# Minibinder variants against a Streptococcus phage-related protein

The target is a phage-related protein from Streptococcus, possibly a single domain of it.

Target sequence: MHTIYFYKDKHGNQPVLDYMKELASLNSKDSRIKLNKLNDYIELLSQQGTRAGEPYIKHLEAEIWELRPLRDRILFVAWIDGSFVLLHHFVKKTQKTPRREIEKAKRELQDLKERGLKDEE

Starting minibinder: SDAEHRREMRIAFRRLMHVLRTGGLAPSNQFFFAEMGRSVAADRRLDPESKANAMRYLLDRAQRKVAAQ

Predicted structure:
Amino acid sequence: MHTIYFYKDKHGNQPVLDYMKELASLNSKDSRIKLNKLNDYIELLSQQGTRAGEPYIKHLEAEIWELRPLRDRILFVAWIDGSFVLLHHFVKKTQKTPRREIEKAKRELQDLKERGLKDEE
Amino acid sequence: SDAEHRREMRIAFRRLMHVLRTGGLAPSNQFFFAEMGRSVAADRRLDPESKANAMRYLLDRAQRKVAAQ
């Protein structure tokens, strides 16, 4: 089993966690379906790590990986002691992951390396 | 009312924490649900109804995982 953390930026925003909280706060059938699928894929990552492979999980480049629940994409990295950190989410609009999302994930990883999982004390 | 939703949220959170302590879920699942629950409860950006909805979802999801193991 792998612990799953949510990235928190220097402003206190947690992109993946905030998205999931937004979905959980809604009463729509669509938001519930999306959230259940996100949770299923995050659990799969926790149970199997990146061994789960495609179509659930895809390596993009360098340290950056992608969870693929429905049309949602979550970019993530491996972290300390076999853990994973979920960086941010976006909605799939094209066949390939946009360059801007990969570059954003790299900036988030650099911030994570500099500050760790805590941003303030 | 907002007061009713705050009460509903607190009840759901207490029940969630009880399920996580007693349900036999793997430690990583316990950590995940507990972190989400605490984050919902502490989030000043969510109105009381949104918090109650989110906490009830987490409780239901955790209960289903306990039942499925």

Nothing here is measured at the bench: both the structures and the effects on binding are computed.

## 1. Y57I

The mutation Y57I, in the binder's third helix, is strongly disfavored by the calculation. In the starting design, Tyr57 rests against target Leu35 and hydrogen-bonds to target Asn36. With isoleucine, the binder cannot be placed reliably on the target, so there are no new contacts to interpret. A short, branched hydrocarbon probably supplies neither the reach nor the polar tip that this site uses.

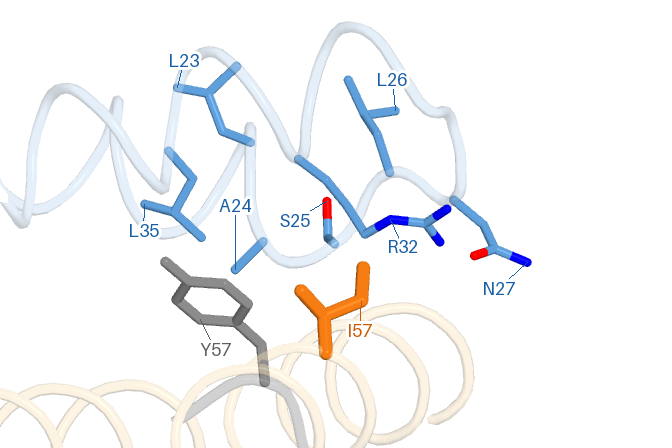
Y57I, with the old side chain in gray, the new one in orange, and target residues including Ala24, Arg32 and Leu35 in blue. Dashes in these pictures mark polar contacts in a single prediction; some don't hold up in repeat predictions, and the text doesn't count them.

## 2. Y57S

Predicted binding is greatly reduced by Y57S. Serine has a hydroxyl but holds it close to the backbone, and it only grazes target Ala24, leaving Leu35 and Asn36 behind. The second helix loosens too: binder Ser28 loses its hydrogen bond to target Ser46, and binder Phe31 and Glu35 come away from target Tyr5 and Phe6, respectively. A polar group seems of little use here without the length to deliver it.

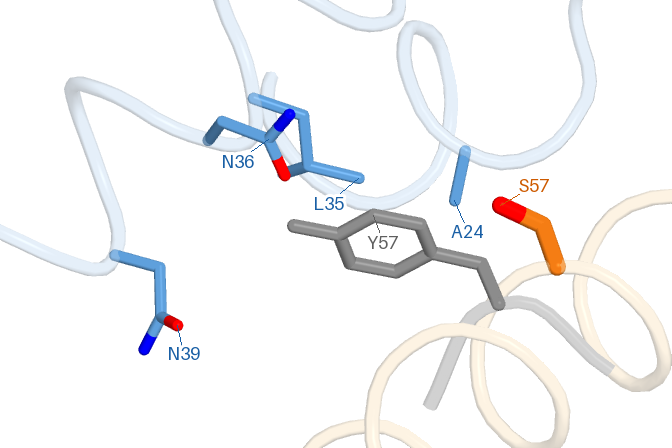
Y57S beside target Ala24, Leu35, Asn36 and Asn39.

## 3. S39N

In the second helix, S39N is predicted to be damaging. Binder Ser39 fits against target Leu17 and Lys21 and hydrogen-bonds to the lysine, whereas asparagine retains only Leu17. Binder Arg61 gains a salt bridge to target Glu43, but binder Glu35 loses target Phe6. The likely cost is the connection to Lys21, which a larger polar side chain does not reproduce.

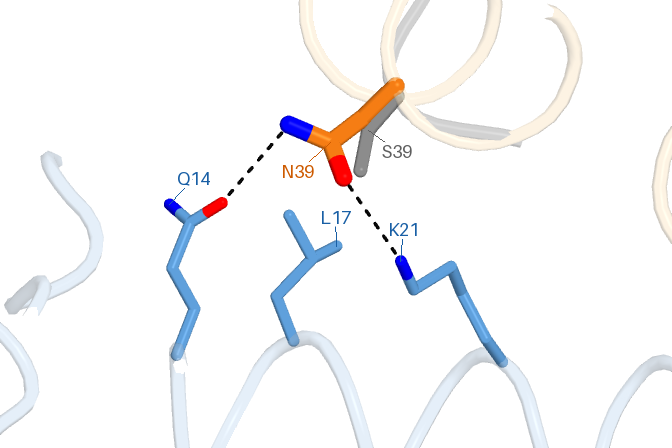
S39N with target Gln14, Leu17 and Lys21.

## 4. E35M

E35M, also in the second helix, leaves predicted binding essentially unchanged. Methionine lies against target Phe6, as the glutamate does, and extends to target Leu17, while binder Ser39 gives up its own contact with that leucine. This looks like an exchange of packing with no net benefit. The starting sequence remains the best design so far.

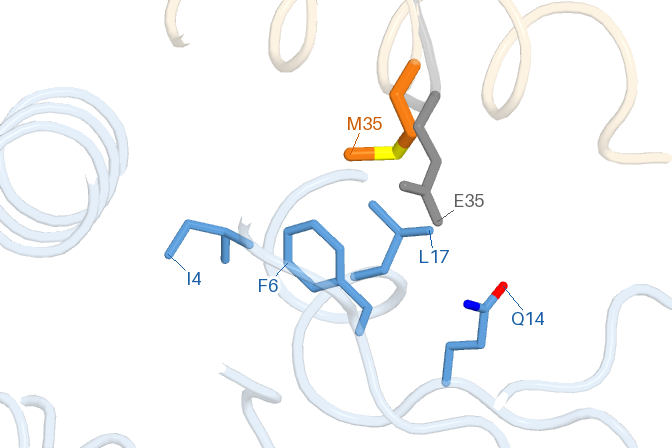
E35M near target Ile4, Phe6, Gln14 and Leu17.

## 5. D43W

The modelled interface deteriorates sharply with D43W, in the loop between the second and third helices. Binder Asp43 forms a salt bridge with target Lys21, although it also sits near the like charge of target Asp18. The tryptophan variant has no dependable binding geometry. Any relief of repulsion is presumably outweighed by losing the salt bridge or by having to accommodate a bulky ring.

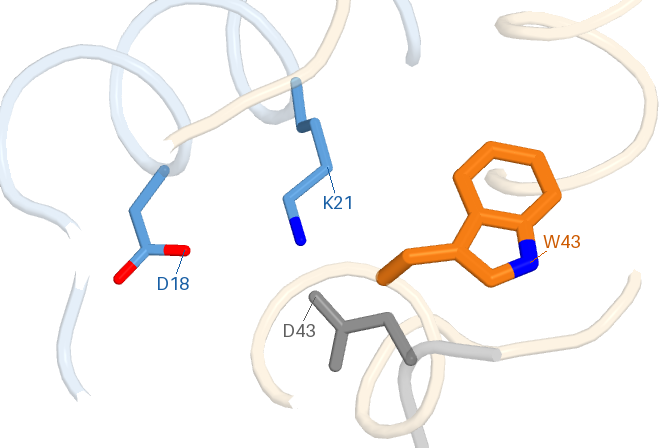
D43W, superimposed on the earlier design's pose, with target Asp18 and Lys21.

## 6. A54L

A54L, in the third helix, is predicted to be highly damaging. Binder Ala54 sits against target Ala24, and leucine keeps that contact while adding target Lys21. Elsewhere, binder Asn53 loses its hydrogen bond to the backbone of target Ser25, and binder Glu35 and Ser39 lose target Phe6 and Leu17, respectively. The pattern suggests that leucine acts as a wedge where the two proteins need to approach closely.

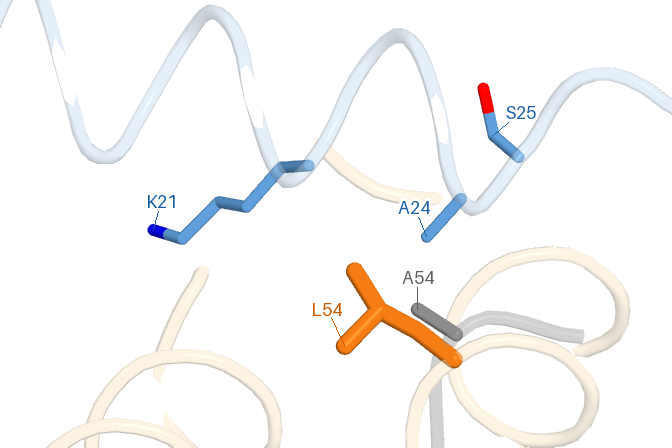
A54L opposite target Lys21, Ala24 and Ser25.

## 7. N53E

The calculation disfavors N53E, one residue earlier in the same helix. Binder Asn53 touches target Ser25 and hydrogen-bonds to its backbone. Glutamate touches target Ser25 and Asn27 but makes no such bond, and new contacts from binder Phe32 to target Asn39 and binder Ala54 to target Ser25 do not compensate. An amide can donate a hydrogen bond and a carboxylate cannot, which may be the deciding difference.

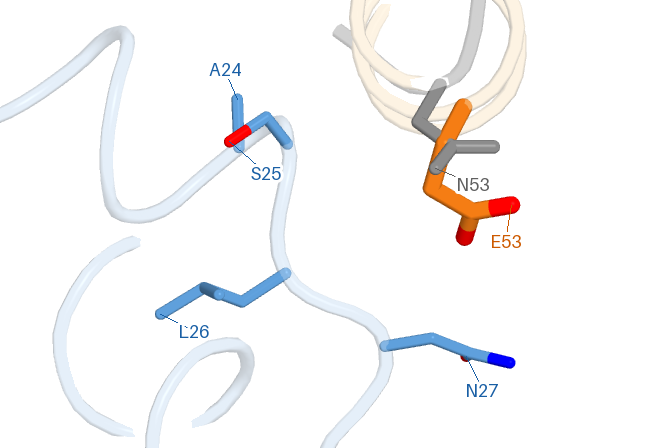
N53E alongside target Ala24, Ser25, Leu26 and Asn27.

## 8. E35Q

With E35Q, predicted binding is greatly improved. Binder Gln35 preserves the contact with target Phe6 and adds a hydrogen bond to the backbone of target Ile4, in a strand. Binder Arg61 also gains a salt bridge to target Glu43.

Glutamine is nearly the same shape as glutamate, but it is neutral and can donate to a backbone carbonyl, which plausibly suits this strand much better. The mutation is carried forward, and this variant becomes the best design so far.

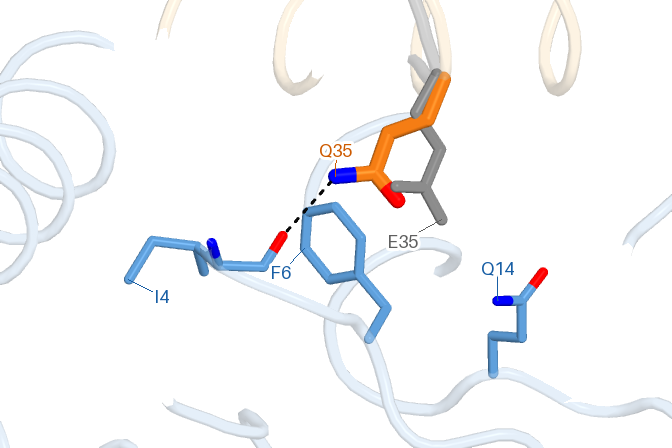
E35Q with target Ile4, Phe6 and Gln14.

## 9. S28P

Added to the Gln35 design, S28P is predicted to be tolerated, with no clear gain. In this background binder Ser28, early in the second helix, only brushes target Met1, His2, Thr3 and Ser46. Proline settles more firmly against Met1 and His2, while the salt bridge from binder Arg61 to target Glu43 disappears. Proline is often acceptable near the start of a helix, and the contact changes may simply cancel. Serine stays.

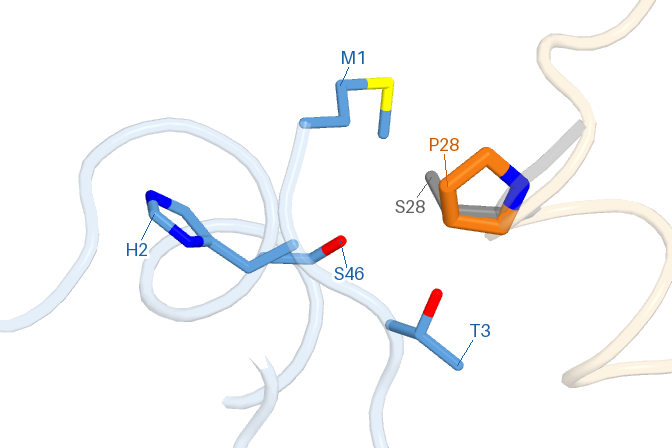
S28P near target Met1, His2, Thr3 and Ser46.

## 10. Y57Q

Y57Q is heavily disfavored by the calculation. In the best design so far, binder Tyr57 lies against target Leu35 and hydrogen-bonds to target Asn36 and Asn39. Glutamine keeps Leu35 but turns to target Ala24, touching it and bonding to its backbone. Amid other rearrangements, binder Phe32 loses target Ile4, binder Met36 loses target Phe6, and binder Arg61 loses its bridge to target Glu43. A hydrogen bond made elsewhere apparently cannot replace a ring that holds a hydroxyl at the asparagines.

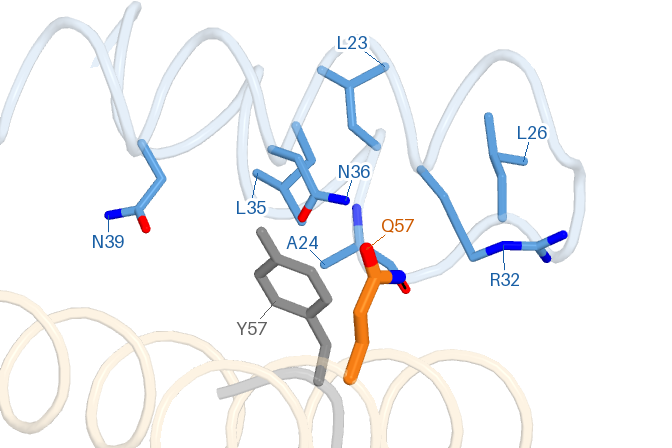
Y57Q among target residues including Ala24, Leu35, Asn36 and Asn39.

## 11. Y57F

Predicted binding is reduced by Y57F. Phenylalanine contacts target Ala24, Arg32 and Leu35, but without the hydroxyl it cannot bond to target Asn36 or Asn39. Binder Phe32 shifts from target Ile4 toward Met20 and Asn39, and contacts with target Met1 and Tyr5 are lost. The penalty is milder than for the nonaromatic replacements, suggesting that both the ring and the hydroxyl contribute.

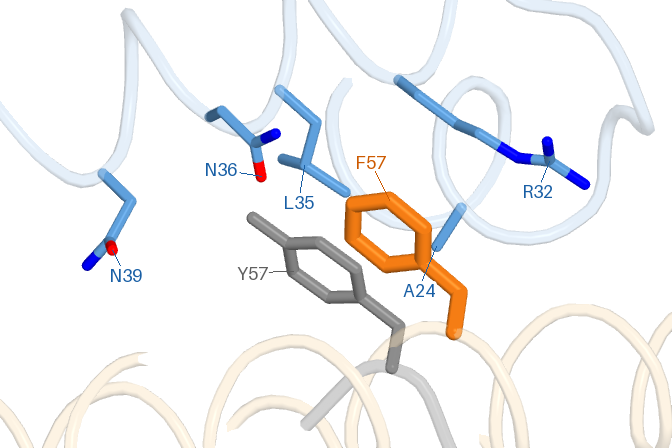
Y57F with target Ala24, Arg32, Leu35, Asn36 and Asn39.

## 12. S50G

S50G, in the third helix, is predicted to be advantageous. Serine and glycine alike make only glancing contact with target Ser25. The difference appears a helical turn away, where binder Ala54 gains a backbone-to-backbone hydrogen bond with target Ala24. Glycine usually costs some helix stability, but removing the side chain may let the backbones settle closer together. The best design so far now carries E35Q and S50G.

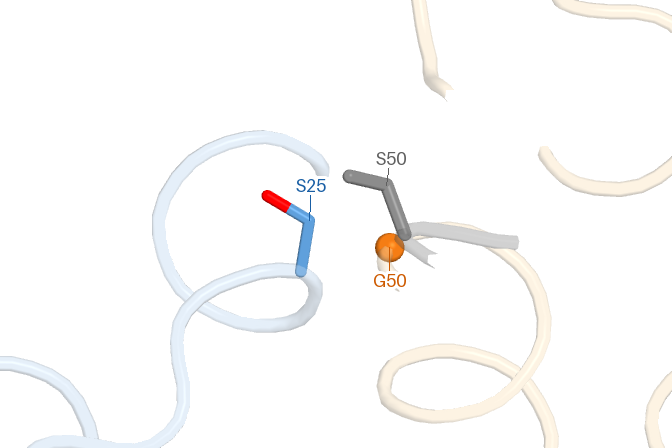
S50G next to target Ser25.

## 13. K65L

Late in the third helix, K65L makes no appreciable difference to predicted binding. Binder Lys65 forms a salt bridge with target Glu43, which leucine scarcely reaches. That bridge seems dispensable, perhaps because binder Arg61 also pairs with the same glutamate. The mutation is not retained.

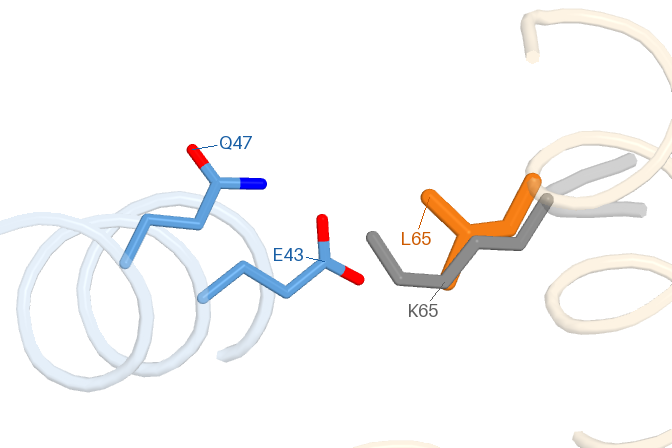
K65L facing target Glu43 and Gln47.

## 14. S28Y

The modelled interface deteriorates with S28Y. Where serine skims the surface, tyrosine lies against target Ile4, Glu43 and Ser46. Binder Asn29 gains a hydrogen bond to target Glu43, but binder Phe31 loses target Thr3 and Tyr5, and binder Phe32 trades target Ile4 for Asn39. The new ring appears to win its contacts by displacing the phenylalanines from the target's N-terminal segment.

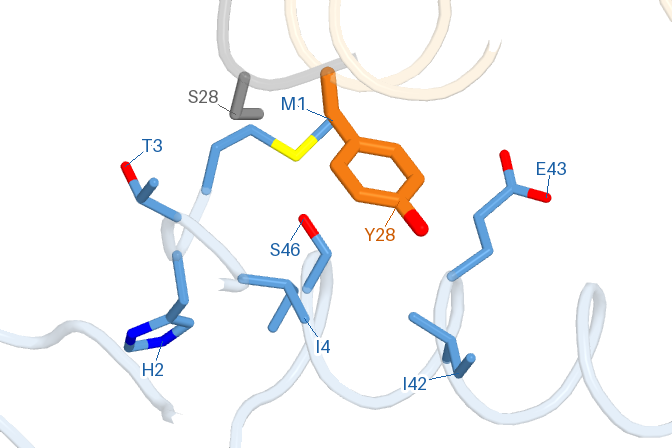
S28Y with target residues including Thr3, Ile4, Glu43 and Ser46.

## 15. D43E

D43E is predicted to be severely damaging. Glutamate keeps the charge with which binder Asp43 pairs with target Lys21, yet the calculation finds no convincing arrangement of the complex. Charge alone therefore seems insufficient. The shorter aspartate may be needed to position the salt bridge or to shape the binder's loop, though there are no reliable contacts to settle the matter.

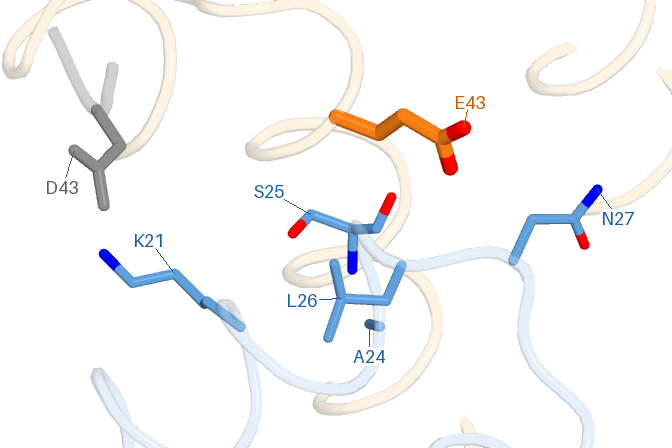
D43E, overlaid on the earlier design's pose, with target residues including Lys21, Ala24 and Ser25.

## 16. S39T

A large reduction in predicted binding follows S39T. Threonine stays against target Leu17 but loses both the packing and the hydrogen bond that serine makes with target Lys21. Binder Gln35 also loses its bond to the backbone of target Ile4. Since the hydroxyl is still present, the extra methyl group is the likely problem, crowding a tight site and disturbing how the second helix sits.

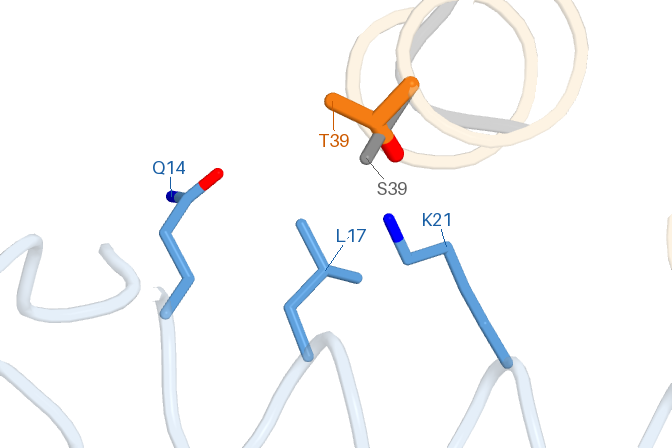
S39T beside target Gln14, Leu17 and Lys21.

## 17. D43R

The calculation strongly disfavors D43R. Arginine could in principle pair with target Asp18, but it replaces the acidic partner of target Lys21 with a positive charge, and no trustworthy model of the complex emerges. With tryptophan and glutamate faring similarly, the position appears to need the size and charge of aspartate together.

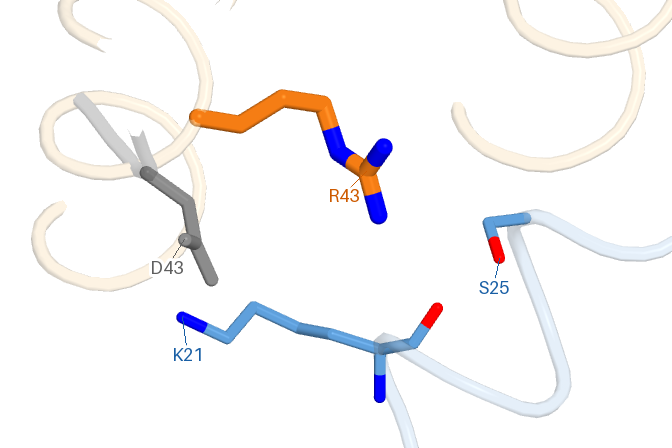
D43R, placed on the earlier design's pose, with target Lys21 and Ser25.

## 18. R45M

R45M, in the same loop, is predicted to be tolerated without being advantageous. Binder Arg45 bridges to target Asp18 while lying near the like charge of target Lys21, and methionine makes no persistent contact with the target. Binder Leu46 now meets target Ser25, and binder Asp43 is no longer close to target Asp18. Lost attraction and relieved repulsion may roughly balance. Arginine is kept.

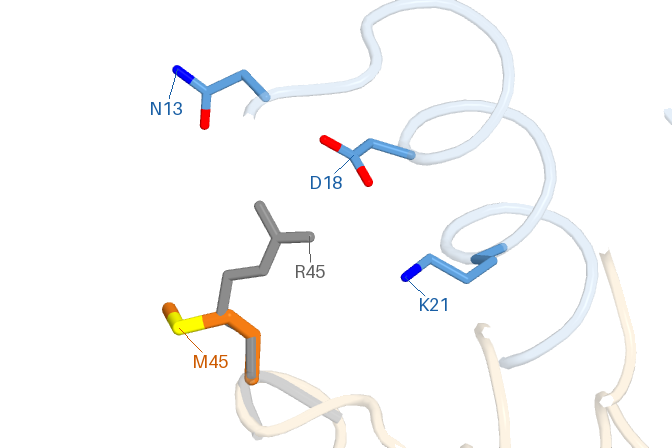
R45M near target Asn13, Asp18 and Lys21.

## The final design and what the target wants

The best design overall carries E35Q and S50G, and its predicted binding is greatly improved over the start, with a confidently modelled interface.

Final sequence: SDAEHRREMRIAFRRLMHVLRTGGLAPSNQFFFAQMGRSVAADRRLDPEGKANAMRYLLDRAQRKVAAQ

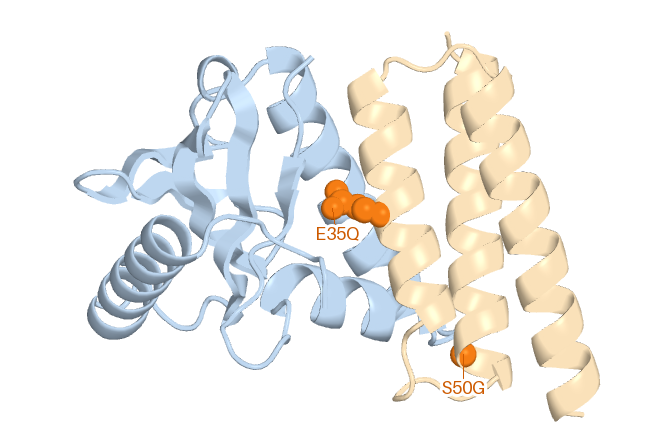
The whole final complex, with the target in pale blue, the binder in pale orange, and the side chains that differ from the start as orange spheres.

The predictions favor a binder that combines a hydrophobic face with precisely placed hydrogen bonds. On the second helix, binder Phe31, Phe32 and Met36 cover target Thr3 through Phe6, along with Leu17, Met20 and Ile42, although no variant tests those binder residues directly. Beside them, position 35 is best served by glutamine, whose amide bonds to the backbone of target Ile4. Target Lys21 calls for short polar partners: serine at binder position 39 and aspartate at 43.

On the third helix, the calculation prefers tyrosine at 57, with its ring against target Arg32 and Leu35 and its hydroxyl at target Asn36 and Asn39. Opposite target Ala24 and Ser25, it favors glycine at 50, asparagine at 53 and alanine at 54, a combination that seems to allow close approach to the target backbone. Binder Arg61, also untested, supplies a positive charge for target Asp40 and Glu43.

There is more freedom at binder positions 45 and 65, where either salt bridge can go with little predicted effect, and at 28, which accepts proline but not tyrosine. The changes to avoid are added bulk at 39, 43 or 54, an acid in place of the amide at 53, and loss of either the ring or the hydroxyl at 57. In these models, extra contact from a larger side chain does not repay the disruption of a well-placed hydrogen bond.